The target is the RsmF rRNA methyltransferase first C-terminal domain-containing protein from Eubacteriales.

Target sequence, possibly a single domain: PFKPEKPAKPCKEWLEFAGKYFPALADRPLLKAGELLLLPPETPLPPHKLRVMRCGVAAGTVQKNRFVPAHHLFTAFGHTCTNQERLTLDDERTAAWLRGEEIEARTAENGWCCVLVDGFSLGAGKVSGGKVKNHYPKALRNLK

Starting nanobody, numbered sequentially along the chain: EVQLVESGGGLVQAGGSLRLSCVASGITISNRSMAWYRQPPGNERDWVATILRRGTVYADSVKGRFTVSRDNAKNTLYLQMNSLEPEDTATYYCWDSASGIWGQGTLVTVSS

Predicted starting complex, target first:
Amino acid sequence: PFKPEKPAKPCKEWLEFAGKYFPALADRPLLKAGELLLLPPETPLPPHKLRVMRCGVAAGTVQKNRFVPAHHLFTAFGHTCTNQERLTLDDERTAAWLRGEEIEARTAENGWCCVLVDGFSLGAGKVSGGKVKNHYPKALRNLK
Amino acid sequence: EVQLVESGGGLVQAGGSLRLSCVASGITISNRSMAWYRQPPGNERDWVATILRRGTVYADSVKGRFTVSRDNAKNTLYLQMNSLEPEDTATYYCWDSASGIWGQGTLVTVSS
């Protein structure tokens, strides 16, 4: 069974991560389910529609005093990420990215980034050494 | 209409100080997430600091040297920059999270 969601105090690791990469989200309230931090929906649910639902976007976890963002944070809010690697459908890097490969960094700076194709978020990357490292889940990248 | 106007940039010697201002109109800056960014000439935009309701977070490269504050009565965000280094040379931008609006920037040049 999942752990109940409950309000969470903002932690230093989330505030530093969000202040840098998702400042639009940094002051939003947080929920916590076990170790997972979540961003609740912006619009409150009507009271008479209350069902057992997981409402909100997984933001990530704190591991070894670092915030480790969840993939869903980037897919849900990636267009607001301050560090973006922007691709188009015709870009040769797009096919490489979808295969789970690293791509050349052309617009994103070192650190976490959102990889977008024609404005649609494909999820998280990590920029280092002029390359965007693919953090696409293995189960989605290659099922040969 | 939301506008952010930065000022206070200029030429300063290494080790010196400057204070930048970001005057907001069309919004009230109290209790908003706002940020400073900088773009060194010919280089990528870098995050500097974000002021939140409950505090301010800073990039490691500026911690202890830079301080963000706001004056709600003047609707102005400040960046106090001390112990400036040539690597701090950049155009500095103010940013408002709720509107997504950027200022036009103010240039800071730090000479050795």
């Amino acid at each position: 069974p999942f752990k109940p969601e409950k309000p969470a105090k903002p932690c230093k690791e989330w505030l530093e991560f969000a202040g840098k990469y998702f400042p639009a989200l940094a002051d939003r309230p947080l929920l916590k389910a076990g170790e997972l931090l979540l961003l609740p929906p912006e619009t409150p649910l009507p009271p008479h529609k209350l069902r057992v639902m997981r409402c909100g976007v997984a933001a990530g976890t704190v591991q070894k005093n670092r915030f480790v963002p969840a993939h869903h944070l980037f897919t849900a809010f990636g267009h607001t990420c301050t560090n973006q690697e922007r691709l188009t459908l015709d870009d040769e890097r797009t096919a490489a990215w979808l295969r789970g490969e690293e791509i050349e960094a052309r617009t994103a700076e070192n650190g976490w980034c959102c990889v977008l194709v024609d404005g649609f978020s494909l999820g998280a990357g990590k920029v280092s050494g002029g390359k965007v490292k693919n953090h696409y889940p293995k189960a989605l990248r290659n099922l040969k | 209409e939301v506008q952010l106007v930065e000022s206070g940039g200029g030429l300063v010697q290494a080790g010196g100080s400057l204070r930048l201002s970001c005057v907001a109109s069309g919004i009230t800056i109290s209790n908003r997430s706002m940020a400073w960014y900088r773009q060194p000439p010919g280089n990528e935009r870098d995050w500097v600091a974000t002021i939140l309701r409950r505090g301010t977070v800073y990039a490691d490269s500026v911690k202890g040297r830079f301080t963000v504050s706001r004056d709600n009565a003047k609707n102005t965000l400040y960046l106090q920059m001390n112990s400036l280094e040539p690597e701090d040379t950049a155009t500095y931008y103010c940013w408002d999270s709720a509107s997504g609006i950027w200022g036009q920037g103010t240039l800071v040049t730090v000479s050795s």

All structures and binding effects described here were computed, and none was measured experimentally.

## Variant 1: R32→Y and R53→L

With R32→Y in CDR1 and R53→L in CDR2, the nanobody came out behind the starting design in the prediction. Both substitutions removed a positive charge, but neither design could be placed reliably on the target, so contacts offered no explanation.

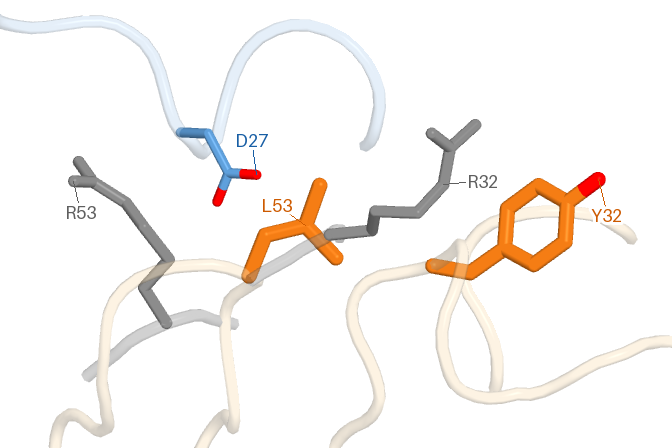
R32→Y and R53→L are shown with target D27, with old side chains gray, new ones orange and target residues blue. Each close-up shows one of several predicted models, with close polar atoms joined by dashes; the text goes by what most predictions agree on, which may be fewer bonds.

## Variant 2: L52→W and V57→I

The CDR2 pair L52→W and V57→I also scored below the starting design. Both enlarged hydrophobic side chains, yet the binding mode remained uncertain, and neither could be blamed individually.

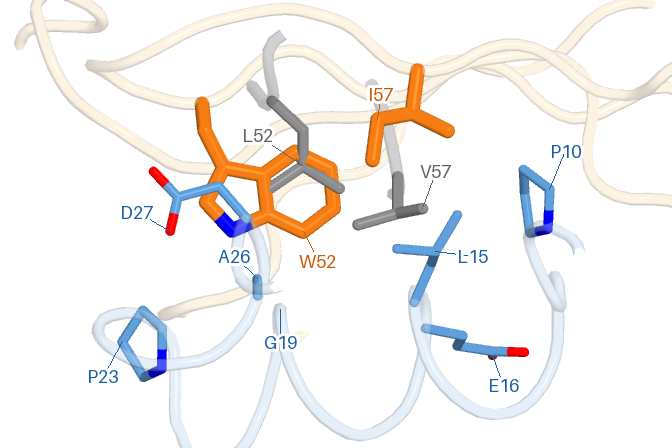
L52→W and V57→I are shown with target residues including L15, E16, A26 and D27.

## Variant 3: V57→L and S97→F

Combining V57→L in CDR2 with S97→F in CDR3 was predicted to be harmful. The added nonpolar surface again produced no trustworthy placement, and the starting design remained the incumbent.

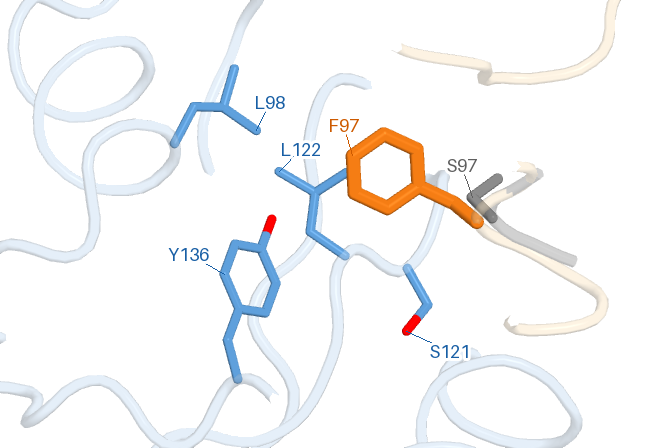
S97→F is shown with target L98, S121, L122 and Y136, the old binder overlaid on the new pose.

## Variant 4: A98→D

A98→D in CDR3 scored above the starting design and became the incumbent. The nanobody now had an interpretable position on the target, although D98 itself made no lasting contact. The carboxylate may have acted indirectly, through loop shape or overall charge, but the contacts did not establish how.

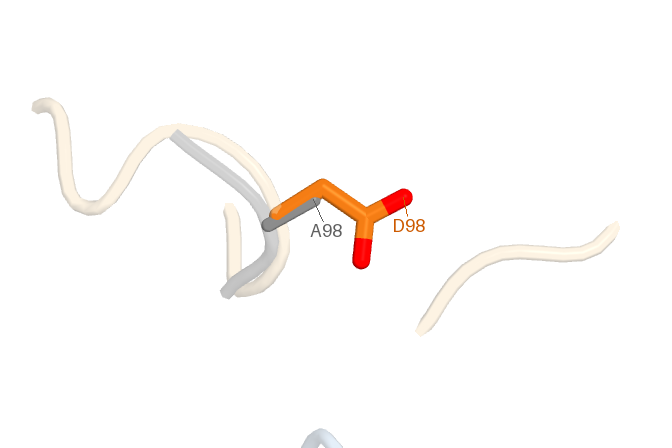
A98→D is shown with the old binder overlaid on the new pose and no target residue near enough to draw.

## Variant 5: V57→I and G100→R

Together, V57→I in CDR2 and G100→R in CDR3 came out ahead in the prediction, and both were kept. V57 had rested against target L15, and the slightly larger isoleucine reached E16 as well. G100 had made no consistent contact, whereas arginine lay against target H79 and T80 and hydrogen-bonded to the H79 backbone, a role suited to its long chain and donor-rich tip.

Elsewhere, binder Y37, R45 and T50 gained packing against target T82, E109 and P23 respectively, while binder S97 left P23. Either substitution could have driven the gain.

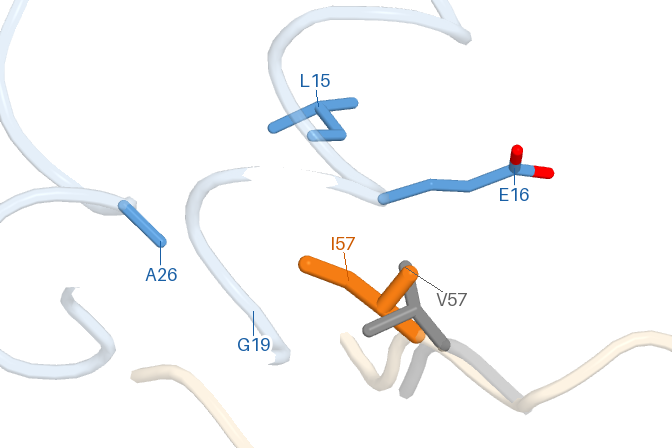
V57→I is shown with target L15, E16, G19 and A26.

## Variant 6: R53→N

R53→N in CDR2 scored below the incumbent. Asparagine preserved the hydrogen bond from the binder's backbone to target D27 but, being neutral, lost arginine's salt bridge to it. Neighboring binder R54 picked up a salt bridge and other contacts with D27, while binder E44 lost its hydrogen bond to target N110. The rearrangement apparently did not make up for the losses.

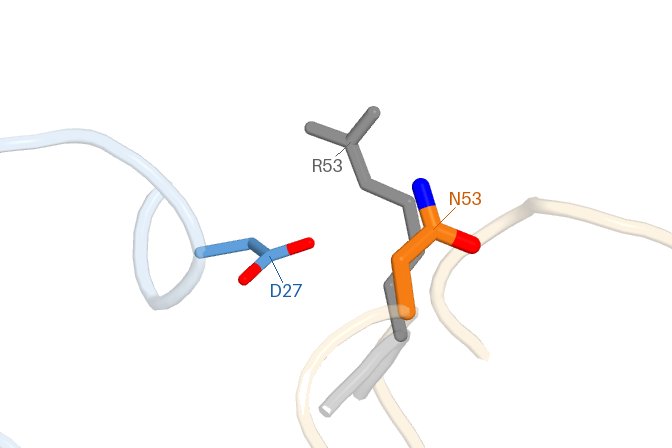
R53→N is shown with target D27.

## Variant 7: T28→N

The CDR1 substitution T28→N came out behind in the prediction. Neither side chain engaged the target steadily. In the framework, binder W47 gained packing on target E16, Y37 lost it on target T82, and E44 moved away from the like-charged target E109. These mixed, remote changes gave no clear explanation.

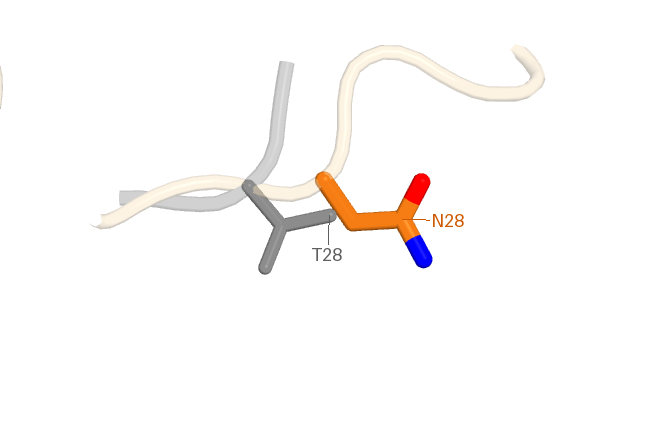
T28→N is shown with no target residue near enough to draw.

## Variant 8: I29→V and R100→N

Pairing I29→V in CDR1 with R100→N in CDR3 was predicted to be harmful. Position 29 had no stable contact either way. The shorter asparagine lost arginine's hold on target H79 and T80, and binder Y37 and T50 stopped packing against target T82 and P23. Lost reach at position 100 was the likelier cause, though an indirect effect of V29 could not be excluded.

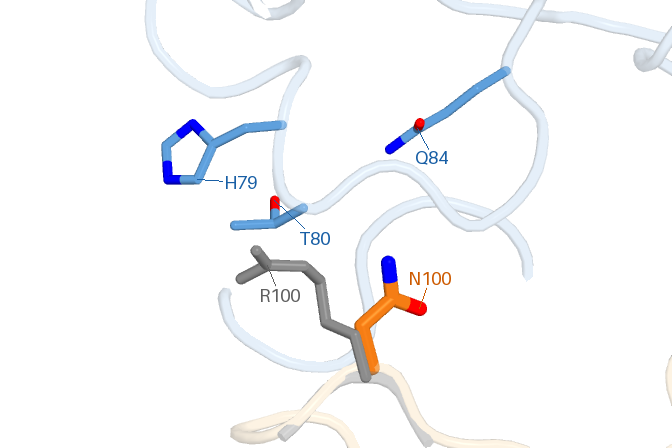
R100→N is shown with target H79, T80 and Q84.

## Variant 9: S33→M

S33→M in CDR1 scored far below the incumbent. Serine had sat against target P23 and hydrogen-bonded to its backbone. With methionine, which is bulkier and has no hydroxyl, the model no longer settled on a binding mode. The site probably needed a small hydrogen-bond donor.

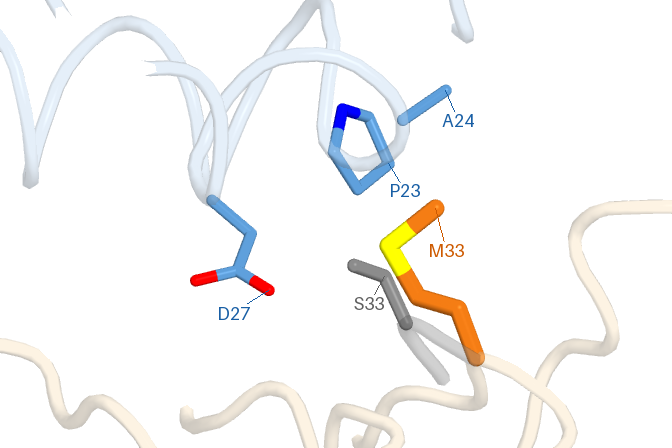
S33→M is shown with target P23, A24 and D27.

## Variant 10: T50→S and R54→H

The prediction put the CDR2 pair T50→S and R54→H far behind. T50 had hydrogen-bonded to the backbone of target G19 and packed against G19 and P23, while R54 had only grazed target D27. The variant could not be placed reliably. Serine kept the hydroxyl but lacked threonine's methyl group, and histidine gave up most of the positive charge near D27, so either might have mattered.

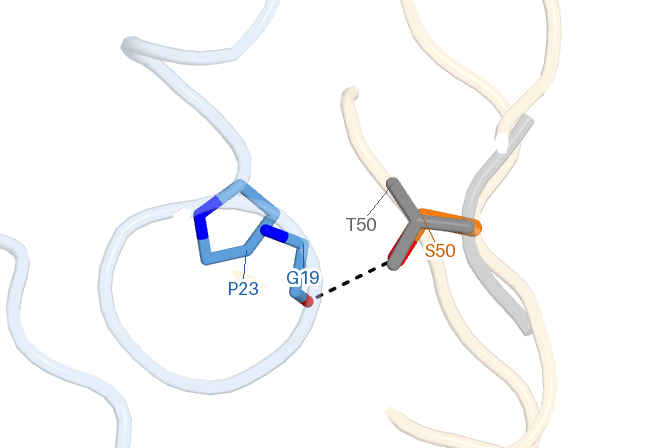
T50→S is shown with target G19 and P23.

## Variant 11: S33→R and R53→Y

S33→R in CDR1 with R53→Y in CDR2 was predicted to be very harmful. The incumbent had used these positions to hydrogen-bond to target P23 and to form a salt bridge with D27, and the variant had no dependable placement. Both positions had already proved sensitive on their own, so crowding at 33 and lost charge at 53 were both plausible causes.

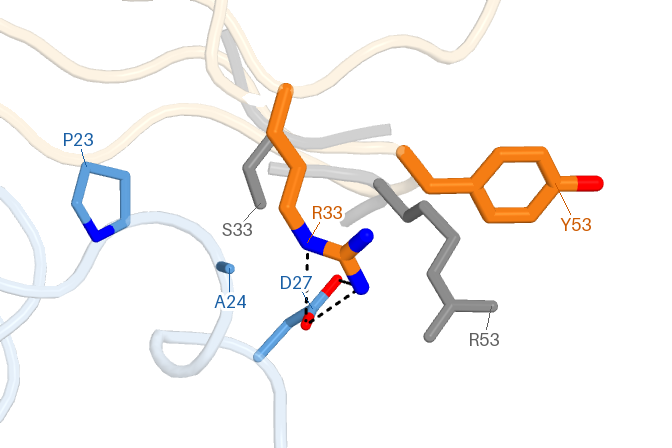
S33→R and R53→Y are shown with target P23, A24 and D27.

## Variant 12: L52→Y and W95→F

With L52→Y in CDR2 and W95→F in CDR3, the design scored far above the incumbent and replaced it. Tyrosine retained leucine's contacts with target A26 and D27 and extended to L15, a nonpolar partner suited to its ring. Phenylalanine covered target P23 and T82 as tryptophan had, with less bulk.

Binder R54 gained backbone-mediated hydrogen bonds with target D27, and binder S97 returned to P23. The pair may have let the loops sit more snugly, but their separate contributions were not tested.

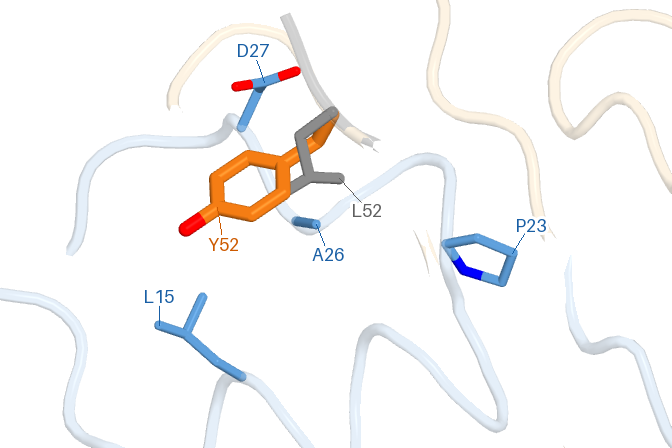
L52→Y is shown with target L15, P23, A26 and D27.

## Variant 13: I57→Y

I57→Y in CDR2 came out behind in the prediction. Tyrosine traded isoleucine's contacts with target L15 and E16 for G19 and A26, and the nanobody shifted. Binder Y52 gained target P23 and A24, and the backbone of binder D60 bonded to E16, but binder S33 and Y37 lost their hydrogen bonds to the target backbone at P23 and K20. The ring was probably too large for the existing arrangement.

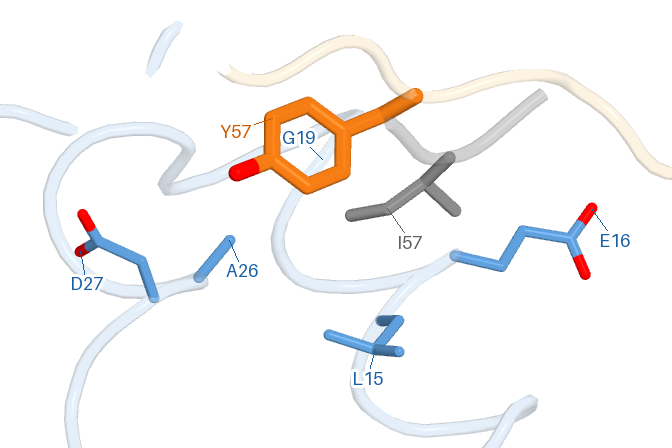
I57→Y is shown with target L15, E16, G19, A26 and D27.

## Variant 14: S33→P

The CDR1 substitution S33→P scored far below the incumbent. Proline packed against target P23 and A24 but could not donate serine's hydrogen bond to the P23 backbone. Binder S97 gained a bond to the target A24 backbone, while binder R45 lost one to that of T82. Since even a compact replacement fared badly, the hydroxyl seemed important, although proline may also have distorted the loop.

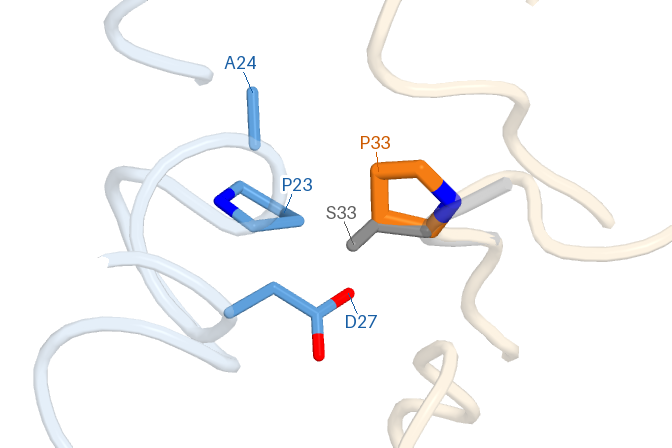
S33→P is shown with target P23, A24 and D27.

## Variant 15: T28→N

Tried again on the newer incumbent, T28→N was predicted to be harmless, scoring about the same, and was not kept. Position 28 still made no steady contact, suggesting that the earlier penalty depended on the surrounding design.

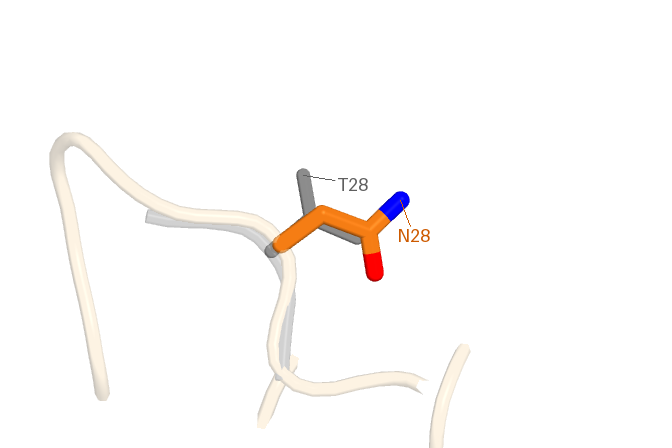
T28→N is shown with no target residue in drawing range.

## What the predictions favor

The best design was variant 12, carrying L52→Y, V57→I, W95→F, A98→D and G100→R. It came out far ahead of the start in the prediction, with a confidently modelled interface.

Final sequence: EVQLVESGGGLVQAGGSLRLSCVASGITISNRSMAWYRQPPGNERDWVATIYRRGTIYADSVKGRFTVSRDNAKNTLYLQMNSLEPEDTATYYCFDSDSRIWGQGTLVTVSS

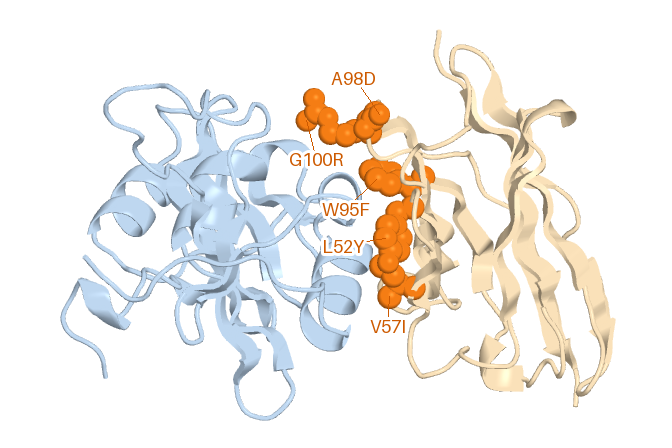
The final complex is shown with the target pale blue, the binder pale orange and the substituted side chains as orange spheres.

The predictions favor a binder that covers the target from L15 to D27, combining fitted packing with hydrogen bonds to the target backbone. On the binder, that means serine at 33 and threonine at 50 bonding to target P23 and G19, tyrosine at 52 and compact isoleucine at 57 sharing L15, and phenylalanine at 95 over P23 and T82. Arginines are favored at 53 and 54 beside target D27, although the final contacts there were packing and backbone-mediated bonds, with no salt bridge. A long donor at 100 reaches target H79, and aspartate at 98 appears to help indirectly. Of these preferences, those at 50, 52, 54, 95 and 100 rest on paired substitutions.

The binder's framework also contributes, though it was never varied. Y37, R45 and W47 bond to the target backbone at K20, T82 and G19, and K63 pairs with target E16. The predictions argue against bulk or proline at 33, tyrosine at 57, and neutralizing 53.